Minibinder design against an Acinetobacter DUF4303 domain-containing protein

The binder covers a surface of the Acinetobacter DUF4303 domain-containing protein that is built mostly from helices and loops, with aromatic side chains lying among acidic ones. The starting design, a 63-residue minibinder, meets it with its first and third helices. Every structure and binding outcome described here is a computational prediction, not a measurement.

Target sequence: MREDHLYSVIYQDIQEALAEIQQLTQDQHLCALGLGMVEDLCGFFYVGCTIENLKSFEDVYEAWWISEWQYSSTANNHTHDAIMALYEALGKQCTDEQYIALREHYQNTIIQALQDLRDAGKLKNKQGEEIMVIIQYADSFDEDFEESSFAQINPEFLVPLFKNRFKQKSGENLYDYLLQKIAV

Starting binder sequence: GTIPPKELFAAVLKFYFLVKRGRATEAIYEAYKELYERYGKKDERARDVYLRAAEIYLRRKAQ

Predicted complex (target, then binder):
């Protein structure tokens, strides 16, 4: 990865955001961290979902839209500053190809940082259980990106459940699994 | 024509959120009803989302 600064701030920001969300949810069962993006790279946010929050959704369609999750981090956003600096360096005359390459680099850097954090045992709730992580564009629905990124950063057994996440009233969707089959 | 299943699902999911957030106008409802009737009845996933969204919209409108 040629952009060591971007990687370093992403790696650190994720840890700070997770620590804040763990504190906000210390009396609950944190099951997921969400990383929200926007298409124009001008926004980035961290959210968390607990089993208790998950129970409050009427529909699976709400449950897997991370902007609806109850807990948000206010941690420093060095990631936003870093990506904006890279975007500004492209200039006003940047081509679509340059923009797409930057967005892909950003996505891949986030995924690499999350993989490394998972490998380091840093993506856990306070009970020491692995949490799942969802990356989602808040201003668009990119099902392919959500599924491919999920598969790269989460335990493999969750992948079929995630792919089935919008099948309401199925015993094989992610919502039902988390409420009934994950140990408390 | 046809519409790719993933694009159809994304569209009806957008309708669902417009309804849940109280932002679906009658014009929006009619547009998505037409989309559903033309393309969505045979796609199980799109049908399930559309019917749920329409149920919520019509229930709230009746109140």
């Amino acid at each position: 990865m040629r952009e060591d600064h971007l990687y370093s701030v992403i790696y650190q920001d994720i840890q700070e955001a997770l620590a804040e969300i763990q504190q906000l949810t210390q009396d609950q069962h944190l099951c997921a961290l969400g990383l929200g993006m926007v298409e124009d790279l001008c926004g980035f946010f961290y959210v968390g979902c607990t089993i208790e929050n998950l129970k409050s959704f009427e529909d699976v369609y709400e449950a897997w839209w991370i902007s609806e999750w109850q807990y948000s981090s206010t941690a420093n956003n060095h990631t936003h500053d870093a990506i904006m600096a890279l975007y500004e360096a492209l200039g006003k005359q940047c081509t679509d190809e340059q923009y797409i390459a930057l967005r892909e680099h950003y996505q891949n850097t986030i995924i690499q940082a999350l993989q490394d954090l998972r490998d380091a045992g840093k993506l856990k709730n306070k009970q020491g259980e692995e949490i799942m992580v969802i990356i989602q564009y808040a201003d668009s629905f990119d099902e392919d990106f959500e599924e491919s990124s999920f598969a790269q950063i989460n335990p493999e057994f969750l992948v079929p459940l995630f792919k089935n996440r919008f099948k309401q009233k199925s015993g094989e969707n992610l919502y039902d699994y988390l409420l009934q089959k994950i140990a408390v | 024509g046809t519409i790719p299943p993933k694009e159809l699902f994304a569209a009806v999911l957008k309708f669902y959120f417009l309804v849940k957030r109280g932002r679906a106008t009658e014009a929006i409802y009619e547009a998505y009803k037409e989309l559903y009737e033309r393309y969505g009845k045979k796609d199980e996933r799109a049908r399930d989302v559309y019917l749920r969204a329409a149920e919520i919209y019509l229930r709230r409108k009746a109140q």

Each variant is made from, and compared with, the current lead, initially the starting design. All mutations are in the binder.

The first variant changes Phe17 to Ile and Arg52 to Phe. Phe17, on helix 1, rests against target Glu62, Trp65 and Glu68, while Arg52, on helix 3, forms salt bridges with target Glu58 and Asp59 and touches Tyr61. Computed binding goes down sharply, and the binder cannot be placed reliably. Losing the salt bridges is a plausible cause, though the two mutations cannot be separated.

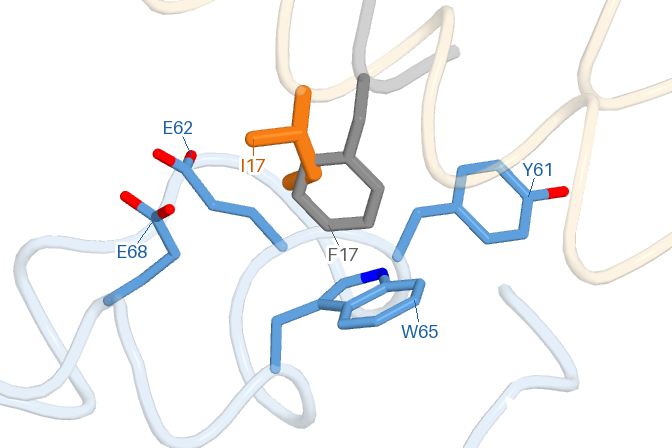
Phe17 to Ile near target Tyr61, Glu62, Trp65 and Glu68, with the old side chain gray, the new one orange and target residues blue. The close-ups each come from a single predicted structure, whose polar contacts are dashed; the text counts only contacts that most of the models share.

Tyr16 to Arg, Phe17 to Val and Ile56 to Ser come together. Tyr16, next to Phe17 on helix 1, hydrogen bonds to target Asp59 and lies against Tyr61 and Glu62. Ile56, on helix 3, only grazes that aspartate. This variant is expected to be a much weaker binder. No dependable pose emerges, perhaps because two neighboring rings leave the interface at once.

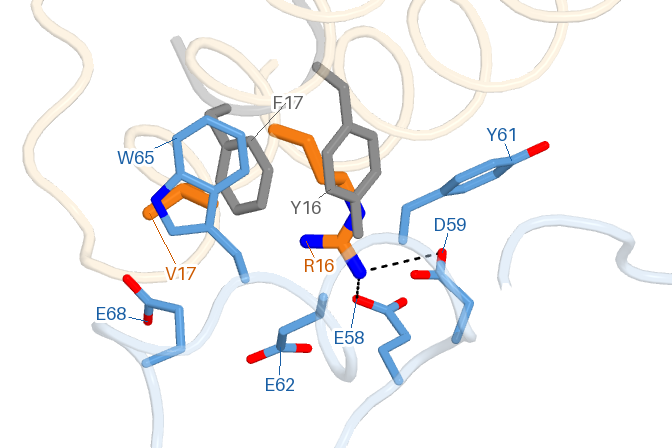
Tyr16 to Arg and Phe17 to Val, with target Asp59, Tyr61, Glu62 and Trp65.

Arg23 to Glu reverses the charge of a loop residue that has no lasting contact with the target. Computed binding stays about the same, and the mutation is not kept. The glutamate makes no steady contact either, which probably explains the indifference.

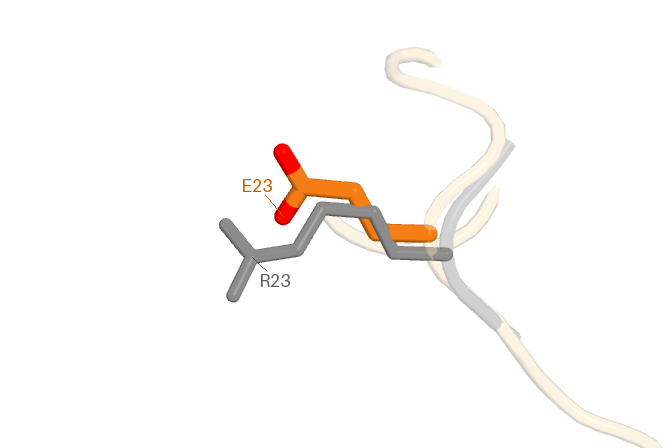
Arg23 to Glu, with no target residue near enough to draw.

Another variant combines Ala10 to Ser, Leu13 to Phe and Arg45 to Glu. On helix 1, Ala10 touches target Phe141, and Leu13 touches both that ring and target Tyr61. Arg45, on helix 3, pairs with target Glu143. The result is a large drop in computed binding. Ser10 still meets target Phe141, but Phe13 lies against target Tyr61, Trp65 and Phe166, and Glu45 touches target Lys167. The lost salt bridge and the extra bulk at position 13 may both contribute.

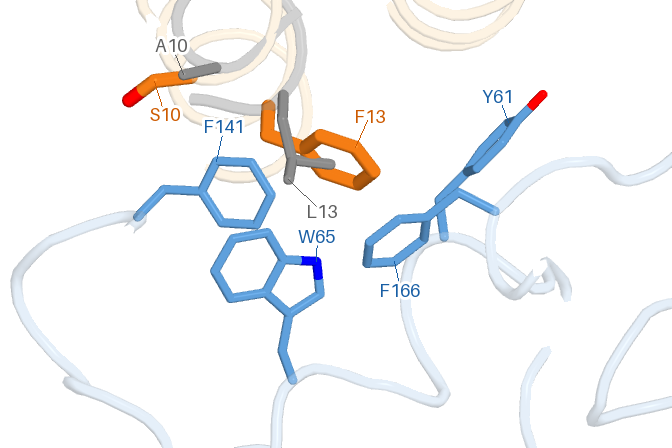
Leu13 to Phe and Ala10 to Ser, with target Tyr61, Trp65, Phe141 and Phe166.

Arg21 to Trp replaces a helix 1 residue that forms a salt bridge with target Glu68. Computed binding goes up, and this variant becomes the current lead. Trp21 hydrogen bonds to the same glutamate, while binder Tyr16 and Lys20 stop packing against target Glu62. An indole can donate a hydrogen bond without carrying a charge, but the contacts do not clearly explain the gain.

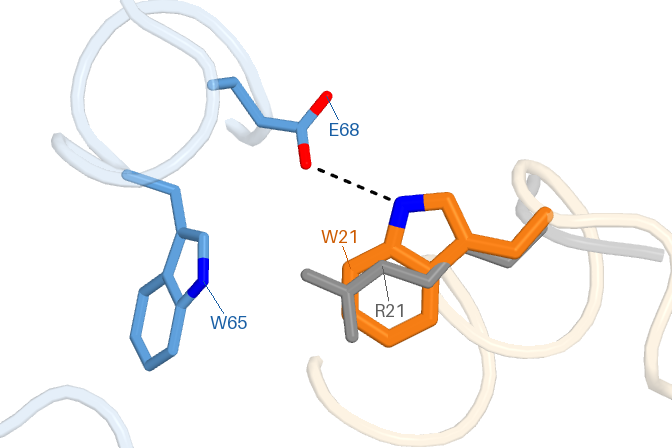
Arg21 to Trp beside target Trp65 and Glu68.

Leu13 to Thr is tried with Lys20 to Tyr and Val49 to Gln. Leu13 and the helix 3 residue Val49 both touch target Tyr61, and Lys20, on helix 1, bridges target Glu58 and Glu62. A much weaker binder is expected, with no trustworthy placement. The likely cost is some mix of lost charge pairing and polar groups replacing hydrophobic ones.

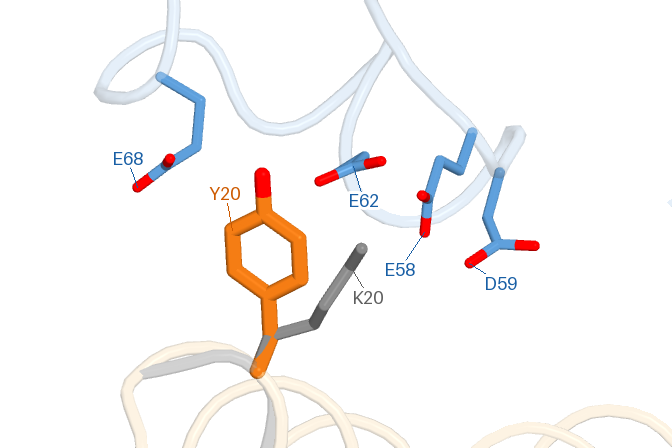
Lys20 to Tyr, laid onto the earlier pose, with target Glu58, Asp59, Glu62 and Glu68.

Lys6 to Ile, Phe9 to Ala and Leu13 to Tyr all fall on helix 1. Lys6 pairs with target Asp144, Phe9 nestles against target Phe141 and Phe166, and Leu13 meets target Tyr61 and Phe141. Computed binding falls steeply, and the arrangement of the complex is uncertain. Removing one ring and adding another a turn away may spoil the hydrophobic fit, on top of the lost salt bridge.

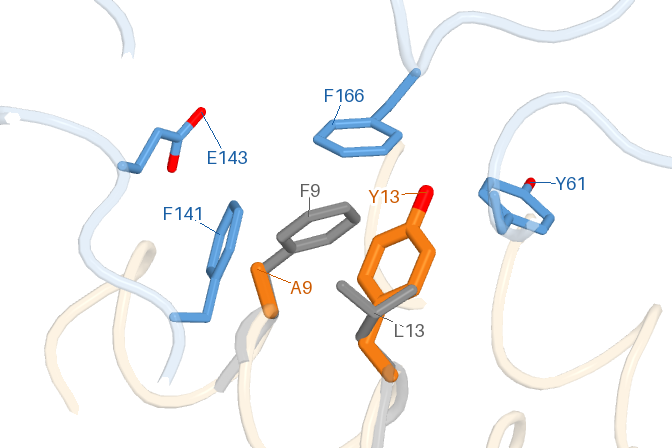
Leu13 to Tyr and Phe9 to Ala, laid onto the earlier pose, with target Tyr61, Phe141 and Phe166.

The same three residues, with the same partners, are changed differently: Lys6 to Leu, Phe9 to Leu and Leu13 to Val. Here too computed binding goes far down, and no clear pose is found. All three replacements are hydrophobic, which suggests that this stretch also needs the right shape, the lysine's charge, or both.

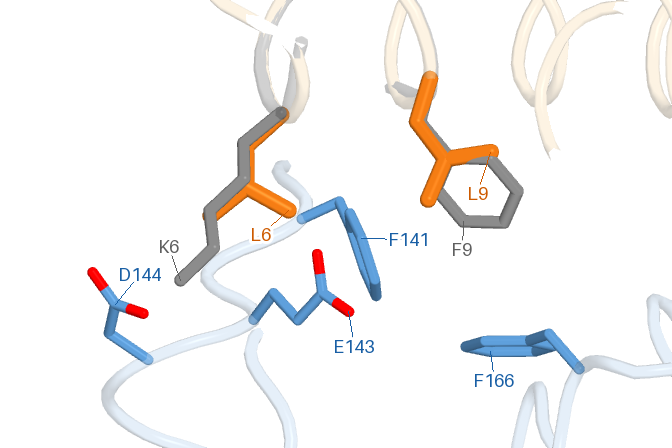
Phe9 to Leu and Lys6 to Leu, laid onto the earlier pose, with target Phe141, Glu143, Asp144 and Phe166.

Tyr16 to His alters the residue that hydrogen bonds to target Asp59 and leans on Tyr61. The variant is expected to be a far weaker binder, and its position on the target is unresolved. Histidine is aromatic and can form hydrogen bonds, but it is probably too short to stand in for the tyrosine's ring and hydroxyl.

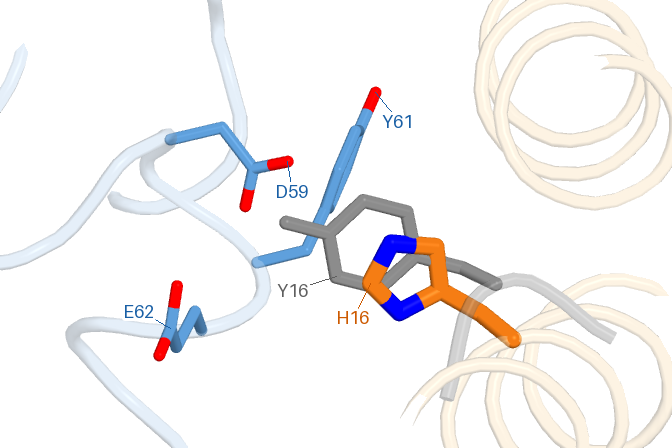
Tyr16 to His with target Asp59, Tyr61 and Glu62.

Tyr16 to Ala accompanies Arg45 to Ser and Arg52 to Asn. Tyr16 and Arg52 both engage target Asp59 and Tyr61, Arg52 also reaches target Glu58, and Arg45 pairs with target Glu143. Computed binding drops heavily, leaving no reliable model of the complex. The shorter, uncharged side chains presumably cannot hold these acidic groups.

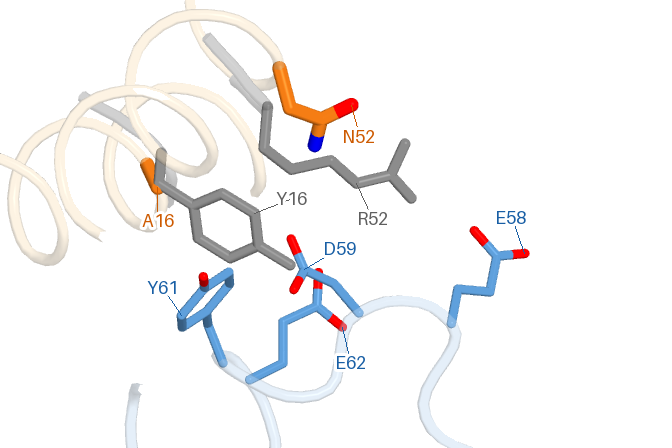
Arg52 to Asn and Tyr16 to Ala, with target Glu58, Asp59, Tyr61 and Glu62.

Phe9 to Trp, Tyr16 to Arg and Lys20 to Arg span helix 1. In the lead, Phe9 contacts target Phe141 and Phe166, Tyr16 contacts target Asp59 and Tyr61, and Lys20 pairs with target Glu58 and Glu62. The prediction is for a much weaker binder. It sits in a different pose, with Trp9 against target Tyr61 and Glu62, both new arginines paired with target Glu68, and Arg20 hydrogen bonded to the backbone of target Ser67. These contacts apparently do not make up for the original ones.

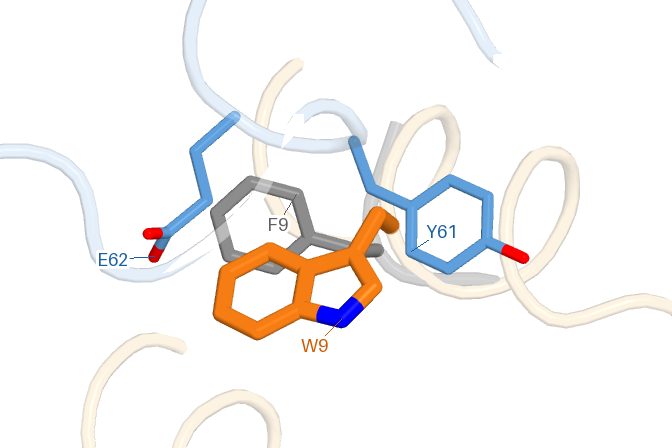
Phe9 to Trp, with the old binder laid onto the new pose, near target Tyr61 and Glu62.

Phe17 to Arg is paired with Ile28 to Asp. In the current lead Phe17 lies against target Tyr61, Glu62 and Trp65, while Ile28, on helix 2, has no stable target contact. This variant is expected to be a stronger binder, and both mutations are carried forward. Arg17 rests on target Trp65. Binder Tyr16 gains a hydrogen bond to the backbone of target Glu62, binder Lys20 packs against that glutamate, and binder Trp21 reaches target Trp65. Binder Ala10 and Arg52 lose their packing with target Phe141 and Asp59, respectively. Arginine may suit an aromatic ring in acidic surroundings, although a contribution from Asp28 cannot be excluded.

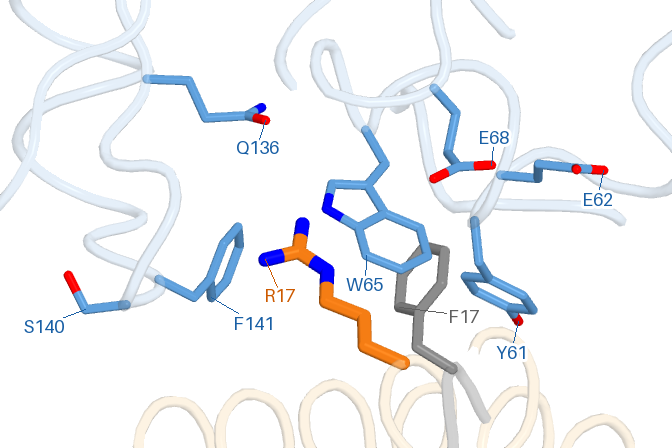
Phe17 to Arg with target residues including Tyr61, Glu62, Trp65 and Glu68.

Leu13 to Lys changes the residue lying against target Tyr61 and Phe141. Computed binding goes down by a wide margin, and no convincing pose remains. The likely reason is the cost of burying a charged amine in a hydrophobic spot.

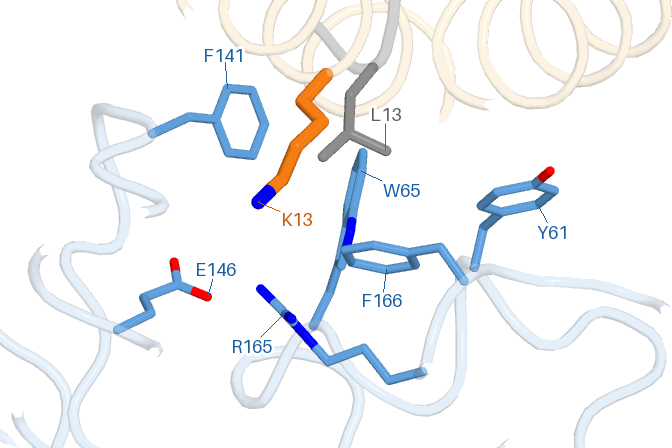
Leu13 to Lys with target residues including Tyr61, Trp65, Phe141 and Phe166.

Asp48 to Met affects a helix 3 residue that only brushes target Tyr61. A weaker binder is expected. Met48 hardly reaches that tyrosine either, and the tyrosine loses its packing with binder Leu13 and its hydrogen bond to the backbone of binder Val49. The bond from binder Tyr16 to the backbone of target Glu62 also disappears, so the effect may be an indirect shift in how the helices sit.

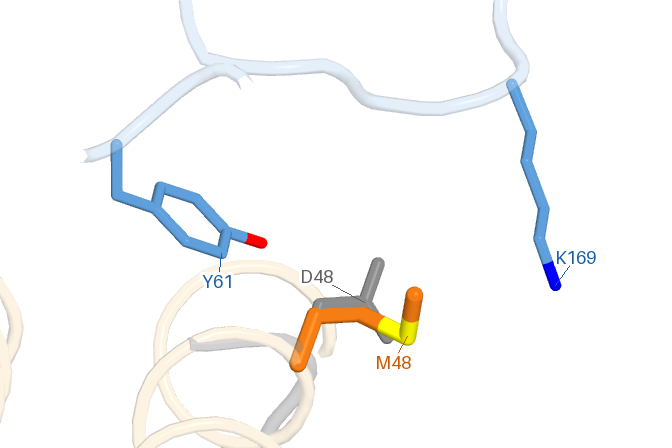
Asp48 to Met near target Tyr61 and Lys169.

Trp21 to Arg comes with Val49 to Leu and Arg59 to Ala. Trp21 touches target Trp65 and hydrogen bonds to Glu68, Val49 contacts target Tyr61, and Arg59, on helix 3, has no regular partner on the target. Computed binding rises, making this the current lead. Arg21 lies on target Trp65 and forms a salt bridge with Glu68, and Leu49 presses against target Tyr61 without the backbone hydrogen bond. Binder Ala10 regains target Phe141, while binder Leu13 leaves target Tyr61. Since Trp earlier outperformed Arg at position 21, the gain may come from the larger Leu49, from Ala59, or from the new setting beside Arg17.

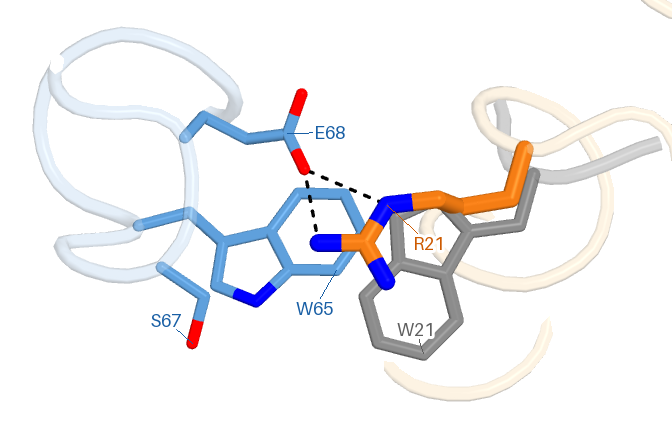
Trp21 to Arg with target Trp65, Ser67 and Glu68.

Phe9 to Arg, Lys20 to Glu and Arg45 to Phe are made together. Phe9 sits on target Phe141 and Phe166, Lys20 pairs with target Glu58 and Glu62 and touches Trp65, and Arg45 pairs with target Glu143. Computed binding plunges, and the binder has no well-defined placement. Glu20 is probably repelled by the acidic patch, and the other two mutations also remove well-matched chemistry.

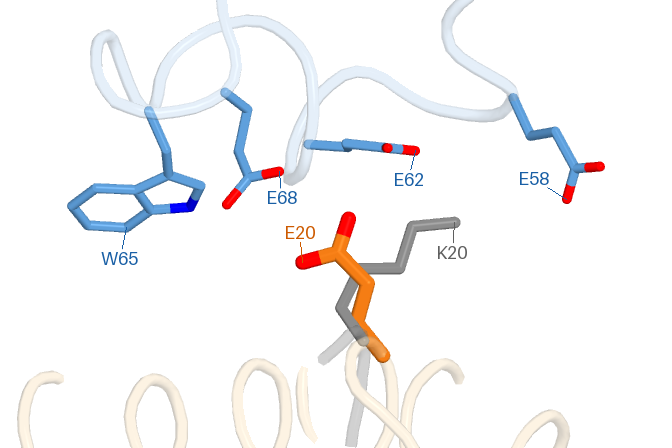
Lys20 to Glu with target Glu58, Glu62, Trp65 and Glu68.

Arg21 to Leu replaces the side chain that lies on target Trp65 and pairs with Glu68. Computed binding is essentially unchanged, and the lead keeps Arg21. Leu21 still touches the tryptophan, but the salt bridge is gone, as is the contact between binder Ala10 and target Phe141. Neither appears essential.

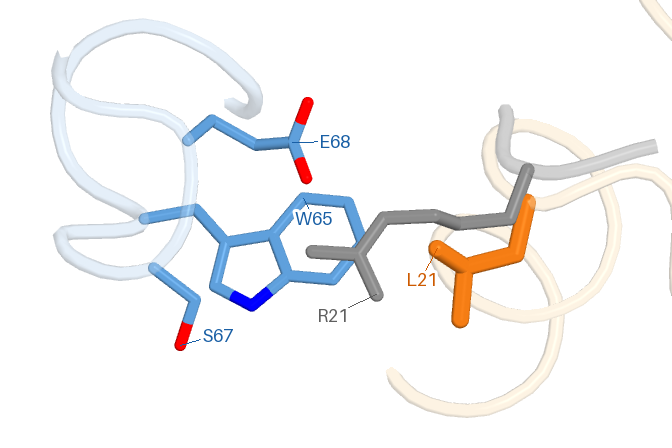
Arg21 to Leu with target Trp65, Ser67 and Glu68.

Arg17 to Leu changes another residue resting on target Trp65. This variant is expected to be a much weaker binder. Leu17 keeps that contact and binder Leu13 joins it, while binder Arg21 leaves the ring and hydrogen bonds to target Ser67. Target Glu62 loses its backbone hydrogen bond with binder Tyr16 and its packing with binder Lys20. Touching the tryptophan is evidently not enough, and arginine's charge or flat end group may help position its neighbors.

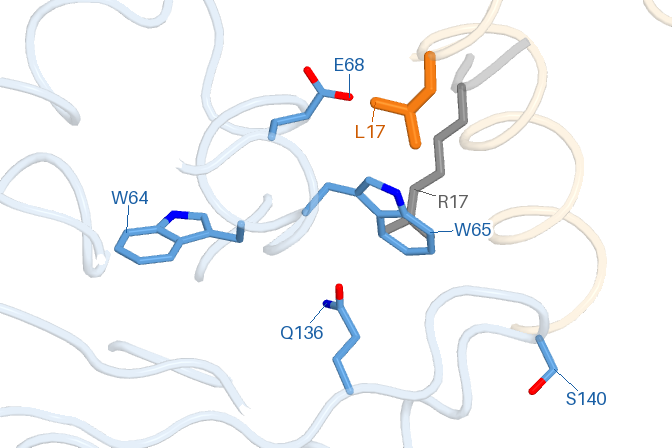
Arg17 to Leu with target Trp64, Trp65, Glu68, Gln136 and Ser140.

The best design overall carries Phe17 to Arg, Ile28 to Asp, Val49 to Leu and Arg59 to Ala, with position 21 back at its original Arg. It is expected to be a far stronger binder than the starting design, and its interface is predicted with confidence.

Final binder sequence: GTIPPKELFAAVLKFYRLVKRGRATEADYEAYKELYERYGKKDERARDLYLRAAEIYLARKAQ

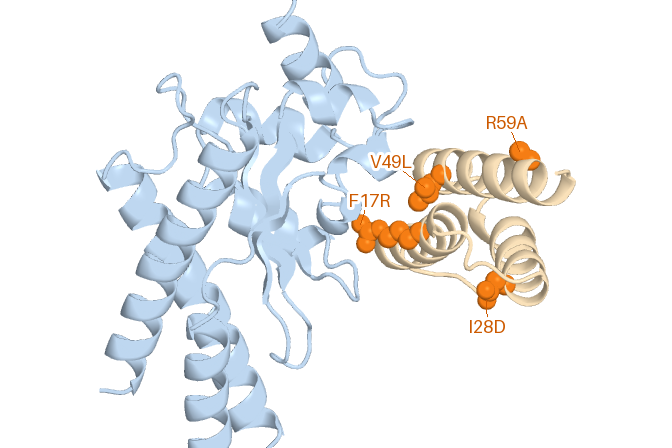
The whole final complex, with the target pale blue, the binder pale orange and the side chains that differ from the start as orange spheres.

The predictions favor a binder that covers the target's aromatic residues and meets the surrounding acids with positive charges. Binder Phe9, Ala10 and Leu13 cover target Phe141, with Phe9 also on target Phe166, and binder Leu49 covers target Tyr61. Position 16 favors tyrosine, which hydrogen bonds to target Asp59 and the backbone of Glu62, and position 17 favors arginine against target Trp65. Binder Lys20 and Arg52 engage the cluster of target Glu58, Asp59 and Glu62, while binder Lys6 and Arg45 pair with target Asp144 and Glu143. The evidence is clearest for positions 13, 16 and 17, where single mutations are very costly, whereas these other positions change only in combinations. Positions 21 and 23 are more tolerant. The predictions argue against lysine at 13, a shorter side chain at 16, a branched aliphatic residue at 17, and combinations that remove Phe9 or the positive charges at 6, 20, 45 and 52.